Substitutions in a minibinder against the UPF0225 protein NCTC10485_02928

The target is the UPF0225 protein NCTC10485_02928 from Actinomycetes, or possibly one domain of it, with the sequence: MRSTDPCPCGNDSVFGHCCLPLHVGEHQAAGAEELMRARYSAYATGNPDYVWASWHPRTRPAQLDIDQGPQWLGLRIVDTVAGRPGDDQGEVEFIARHDEGVLHERSRFSVRAGRWFYVDGDLLP

Its site combines helices, strands and loops, and presents nonpolar side chains among acidic and basic ones. An 87-residue minibinder meets this surface with two helices, and its starting sequence is: NDEQRAEIMAYQIYQLYRWKKNLLKIRKELRKKPKKDYSEDELAEAEDTETNIEYAKKLIKKAKKKFRKFGREHLGRNIGLEDFDVQ

The predicted pose of the binder on its target:
Amino acid sequence: MRSTDPCPCGNDSVFGHCCLPLHVGEHQAAGAEELMRARYSAYATGNPDYVWASWHPRTRPAQLDIDQGPQWLGLRIVDTVAGRPGDDQGEVEFIARHDEGVLHERSRFSVRAGRWFYVDGDLLP
Amino acid sequence: NDEQRAEIMAYQIYQLYRWKKNLLKIRKELRKKPKKDYSEDELAEAEDTETNIEYAKKLIKKAKKKFRKFGREHLGRNIGLEDFDVQ
Repeated sequence: MRSTDPCPCGNDSVFGHCCLPLHVGEHQAAGAEELMRARYSAYATGNPDYVWASWHPRTRPAQLDIDQGPQWLGLRIVDTVAGRPGDDQGEVEFIARHDEGVLHERSRFSVRAGRWFYVDGDLLP
Repeated sequence: NDEQRAEIMAYQIYQLYRWKKNLLKIRKELRKKPKKDYSEDELAEAEDTETNIEYAKKLIKKAKKKFRKFGREHLGRNIGLEDFDVQ
């Protein structure tokens, strides 16, 4: 993924002006939805660094291997509960399409030391 | 083609170096005062930053090894990051 390619998260912007600054730590996600989009883009571009760094240490798996994941084809945010700038917690329900099917999840997010982190989620039918 | 694939690999390694550089900046700011004076948030940030720096080093080492191997096997030559014009 080049910085001039369309951002995978679907924000109608190029990667270099959308998710890349978050991936390299130049910006921080302002809320749960922005973090969710940035995490999706990290999966879609095969960048385990951001997936690891944005996962809450309490729930983060001991090892992360996204090389064997599917090819991601699109993201749609279905709903959010809290997770705005200033909140401590939030939820994002999304549908992510990939070459083997669809991932429908309600993900939970929380603030730790002033930064948003992914905690865990529920798979939905 | 294989030359374009190598360029993408180099670009990804440069992104990892950018990430590590920003983590080192955070560590430097935290170290401006002794750890005994850290708030709970600063202690958590310090722990997270150290963990992320170690992970960044691991990822860079792994990615550079794959990049060099790709050059030998698919381009028939030794390659370095300096061979590719990436930002």

All structures and changes in binding described here are computed predictions, not laboratory measurements. Each candidate carries substitutions in the binder and is compared with the current lead, initially the starting design.

The first candidate is Tyr11Ser/Trp19Ile/Ala44Asp. On the binder's first helix, Tyr11 lies against target Met1 and Arg2 and hydrogen-bonds to the Ser3 backbone, while Trp19 covers target Val24, Asp49 and Ala53. Ala44, on the second helix, grazes target Arg112 and Ala113. The candidate scores far below the lead. It cannot be placed reliably on the target, plausibly because two large aromatic surfaces disappear together.

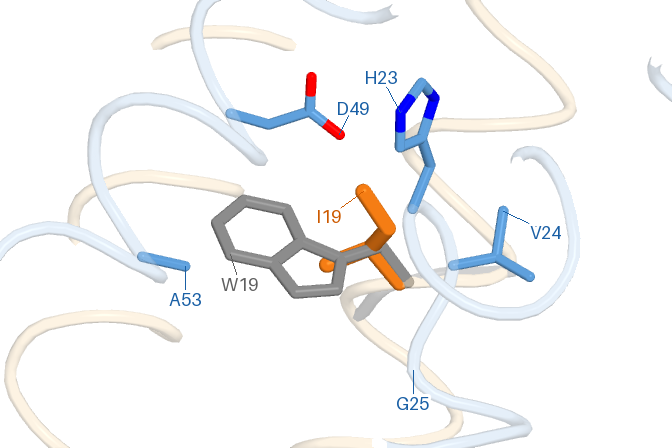
Trp19Ile is overlaid on the lead's pose near target Val24, Asp49 and Ala53, with the old side chain gray, the new one orange and target residues blue. Only one of the repeated predictions is pictured each time, with dashes for its possible hydrogen bonds; the text goes by what most predictions agree on, which may be fewer bonds.

Glu7Tyr replaces a first-helix glutamate that rests against target Arg2 and forms a salt bridge with it. The substitution is predicted to impair binding. Tyrosine only brushes the arginine, and a distant bridge between binder Lys66 and target Asp67 also disappears, so either loss may contribute.

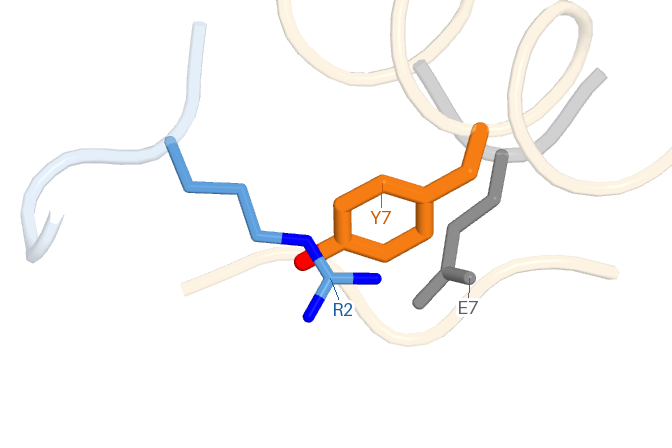
Glu7Tyr is shown beside target Arg2.

Arg18Glu/Asp48Gln alters a charge on each helix. Binder Arg18 contacts target Val24 and pairs with Glu26, while binder Asp48 pairs with target Arg112. The combination is predicted to be severely damaging, and no dependable complex emerges. Placing an acid opposite target Glu26 is a likely cause, although neither substitution is tested alone.

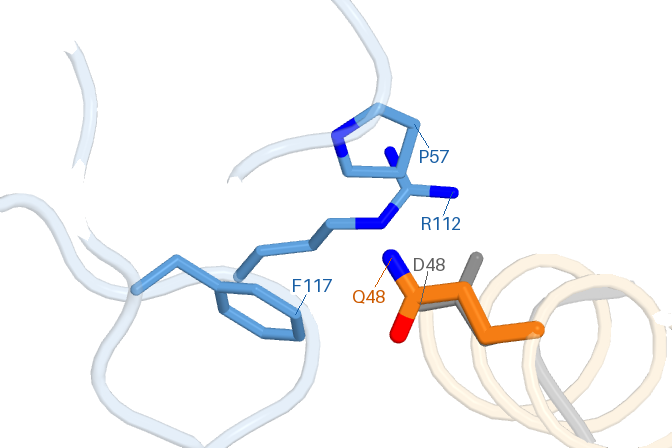
Asp48Gln is overlaid on the lead's pose near target Pro57, Arg112 and Phe117.

Glu7Phe/Gln15Ala/Arg18Met makes three first-helix positions nonpolar, removing the partners of target Arg2 and Glu26 and a glutamine that leans on target Leu20 and Val24. This candidate scores far below the lead. Its placement is uncertain, but the result suggests that added hydrophobicity does not replace these contacts.

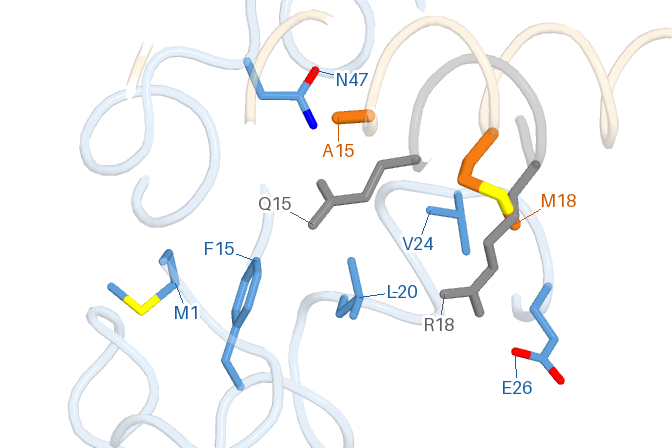
Gln15Ala and Arg18Met appear with target Leu20, Val24 and Glu26.

In Glu7Phe/Glu45Ile/Asn52His, the original glutamates pair with target Arg2 and Arg115 respectively, and Asn52 on the second helix touches target Ala53. Binding is predicted to be greatly impaired, with no reliable arrangement of the chains. Lost charge pairing or crowding by histidine could be responsible.

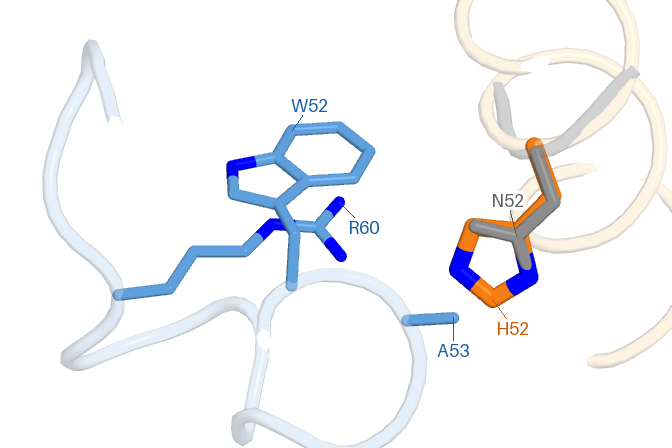
Asn52His is shown among target Trp52, Ala53 and Arg60.

Asn22Lys/Tyr55Val changes a first-helix asparagine that hydrogen-bonds to the backbone of target Val24, and a second-helix tyrosine lying across target Asp49 and Trp52. The pair is predicted to be highly damaging. No trustworthy complex is available to inspect, but valine probably cannot span the surface the ring covers, and lysine may fit the backbone contact poorly.

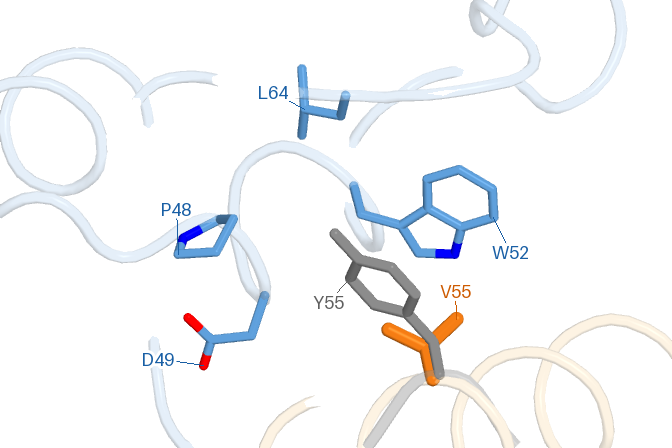
Tyr55Val is overlaid on the lead's pose near target Pro48, Asp49 and Trp52.

Tyr11Phe removes only the hydroxyl from the ring that meets target Met1, Arg2 and the Ser3 backbone. It scores above the starting design and becomes the current lead. Phenylalanine gives up the hydrogen bond but nestles against target Met1, Arg2, Ser3 and Phe15, suggesting that this patch prefers a nonpolar ring. The gain comes despite binder Glu7 no longer packing against target Arg2, and binder Glu47 losing its bridge to target Arg112.

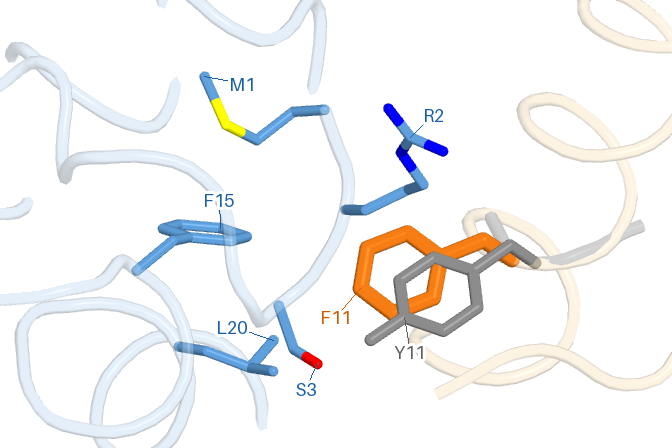
Tyr11Phe is shown with target Met1, Arg2, Ser3 and Phe15.

Phe70Tyr adds a hydroxyl to a second-helix residue with no lasting target contact. It scores level with the lead and is not retained. The tyrosine also stays clear of the target, which probably explains the indifference.

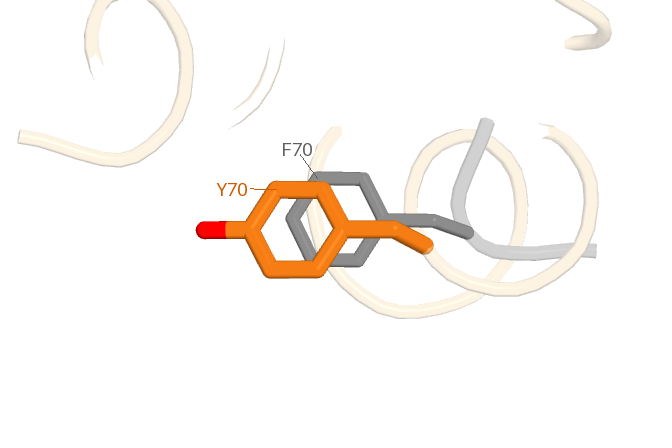
Phe70Tyr is shown with no target residue near enough to draw.

Ile26Val/Ala63Gly shortens a first-helix residue that skims target Arg115 and a second-helix residue without stable contacts. The pair is predicted to be tolerated, leaving the lead unchanged. Valine still skims the arginine and glycine gains no partner, so both positions appear peripheral.

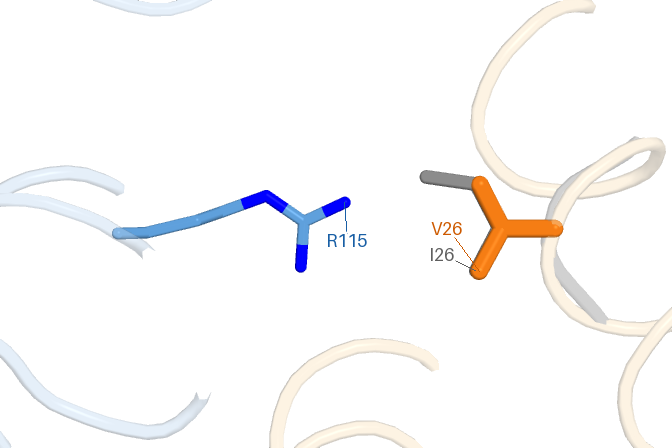
Ile26Val appears beside target Arg115.

Asn22His/Lys62Asn replaces the asparagine that bonds to target Val24 and touches Gly25, together with a second-helix lysine paired with target Asp67. Predicted binding is essentially unchanged, and the lead stands. Histidine moves the backbone hydrogen bond to target Gly25, the salt bridge is lost, and binder Asn52 gains a hydrogen bond to target Trp52. The bridge may therefore be dispensable or compensated.

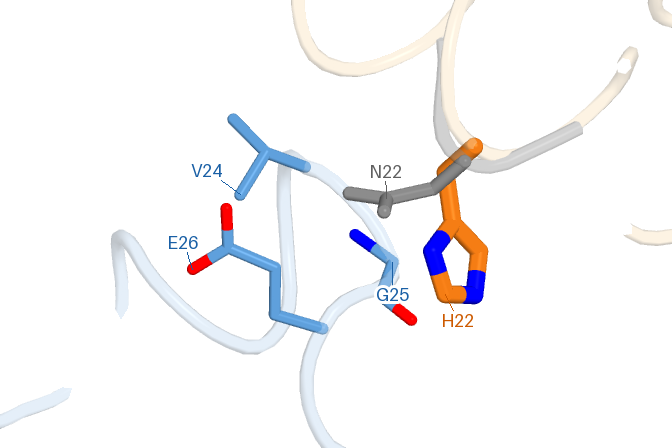
Asn22His is shown with target Val24, Gly25 and Glu26.

Ile8Ala/Leu59Gln trims a first-helix residue that hardly reaches target Met1 and replaces a second-helix leucine resting on target Pro48 and Asp49. It is predicted to improve binding and is carried forward. Ala8 has no persistent contact, whereas binder Gln59 and Tyr55 both gain hydrogen bonds to target Asp49. Polar partners probably suit this carboxylate better than leucine does, though the substitutions are not separated. Meanwhile, binder Gln12 loses its bond to the target's Thr45 backbone, and binder Trp19 its contact with Asp49.

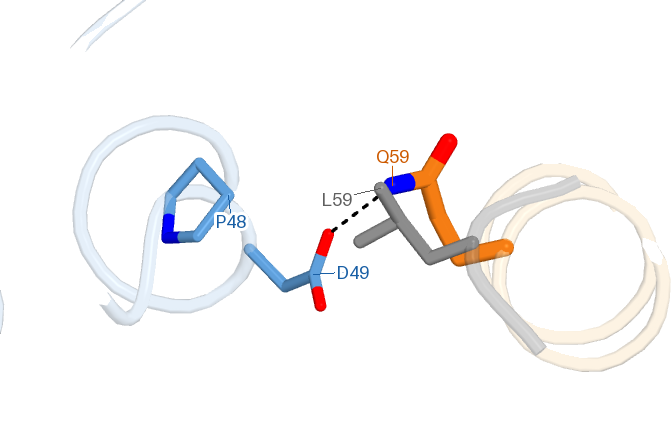
Leu59Gln appears next to target Pro48 and Asp49.

Asp41Tyr/Gln59Tyr introduces two rings on the second helix, where Asp41 touches target Ala113 and Gln59 bonds to target Asp49. The candidate scores far below the current lead. Tyr41 contacts target Ala113 and Gly114 and bonds to the Ala113 backbone, but Tyr59 scarcely reaches target Asp49. Bulk without a useful contact at position 59 may be costly, although the contacts do not fully explain so large a fall.

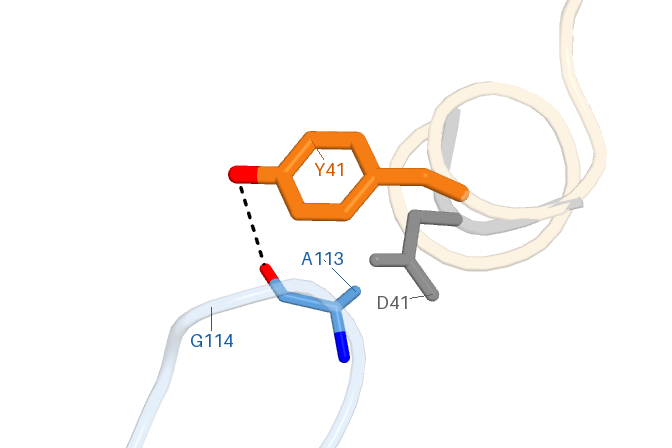
Asp41Tyr is shown beside target Ala113 and Gly114.

Leu16Lys/Glu45Leu/Gln59Ser changes two neighbors of target Asp49, the first-helix leucine against it and the glutamine bonded to it. Binder Glu45, in this lead, only grazes target Ala113. The combination is predicted to be advantageous and becomes the current lead. Lys16 forms a salt bridge with target Asp49, Ser59 keeps a hydrogen bond to it, and Leu45 lies along target Arg115. Binder Gln12 and Trp19 recover their lost contacts, while binder Phe11, Gln15 and Thr51 shed some packing. Giving the acid a countercharge is a plausible explanation, but no single substitution can be credited.

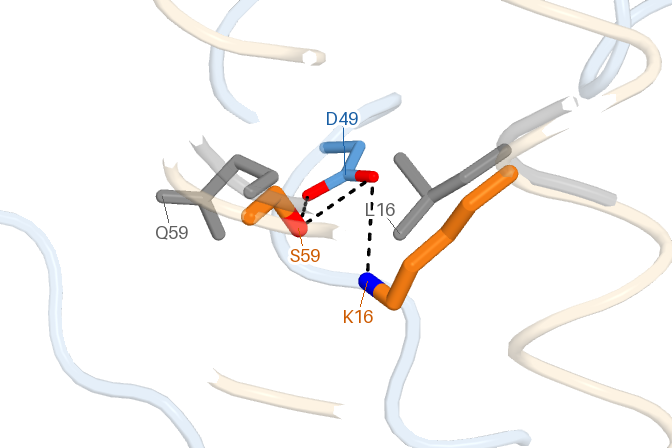
Gln59Ser and Leu16Lys are shown with target Asp49.

In Glu7Asn/Ala44Ser/Asp48Leu, Glu7 and Ala44 initially make only glancing contacts, with target Arg2 and with Arg112 and Ala113, while binder Asp48 pairs with target Arg112. The candidate scores about the same as the lead and is set aside. Asn7 has no stable partner, Ser44 hydrogen-bonds to target Arg112, and Leu48 meets target Phe117. These gains may offset the lost bridge and the withdrawal of binder Phe11 from target Met1 and Arg2.

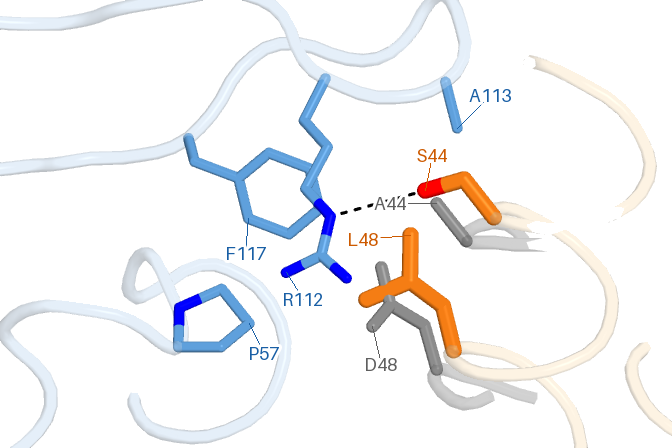
Asp48Leu and Ala44Ser appear with target Arg112, Ala113 and Phe117.

Trp19Tyr puts a smaller ring where tryptophan covers target Val24, Asp49 and Ala53. It is predicted to be tolerated but does not displace the lead. Tyrosine keeps the first two contacts and binder Asn52 takes up the third, amid other shifts in packing, so either ring seems adequate.

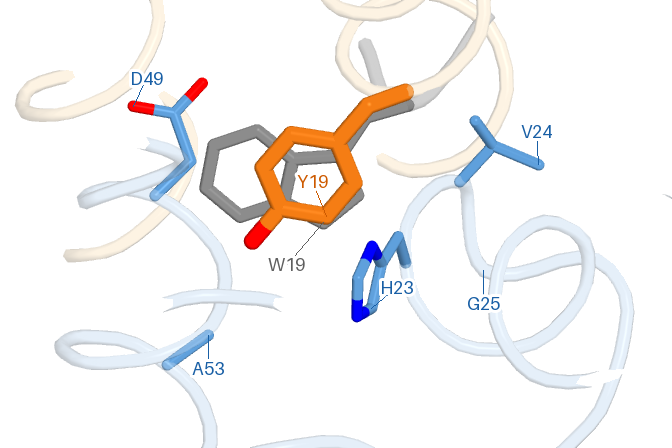
Trp19Tyr is shown against target Val24, Asp49 and Ala53.

Glu7Asp/Trp19Tyr/Ala44Gly combines that ring exchange with shorter residues at the two positions that lightly touch target Arg2, Arg112 and Ala113. It scores on a par with the lead and is not adopted. Asp7 forms a salt bridge with target Arg2, Tyr19 behaves as before, and Gly44 brushes target Ala113. The bridge apparently adds little in this setting.

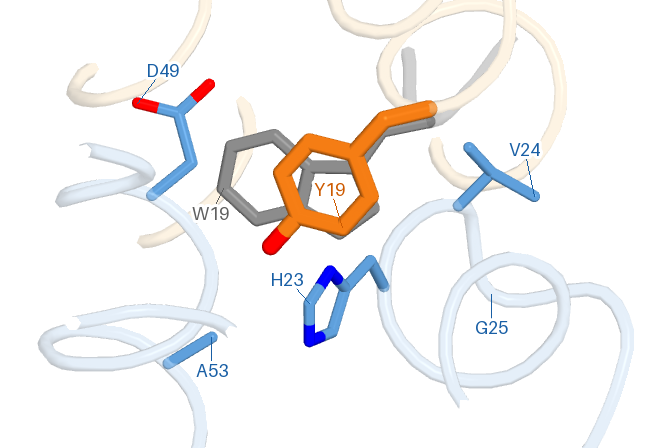
Trp19Tyr appears with target His23, Val24, Gly25, Asp49 and Ala53.

The best design overall carries Ile8Ala/Tyr11Phe/Leu16Lys/Glu45Leu/Leu59Ser, scores far above the start and has a confidently predicted interface. Its sequence is: NDEQRAEAMAFQIYQKYRWKKNLLKIRKELRKKPKKDYSEDELALAEDTETNIEYAKKSIKKAKKKFRKFGREHLGRNIGLEDFDVQ

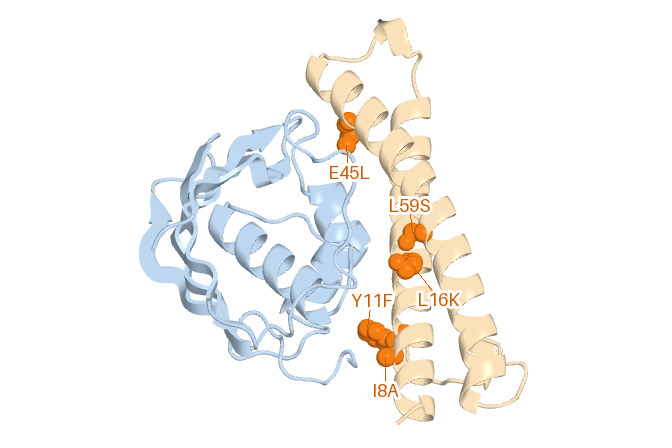
The whole final complex shows the target in pale blue, the binder in pale orange and side chains differing from the start as orange spheres.

Against this target, the predictions favor three aromatic binder residues: phenylalanine at 11 against the target's N-terminus and Phe15, tryptophan or tyrosine at 19 over target Val24, and tyrosine at 55 against target Trp52. They also favor polar partners for target Asp49, with lysine at binder position 16 and serine or glutamine at 59. Arginine at 18 complements target Glu26, and asparagine or histidine at 22 bonds to the neighboring backbone. The region around target Arg112 and Arg115 accepts a mixture of acidic, polar and nonpolar partners. The changes to avoid, mostly inferred from combined substitutions, are shrinking the aromatic residues to small or branched side chains, removing the positive charge at 18, and placing bulky rings at 7, 41 or 59.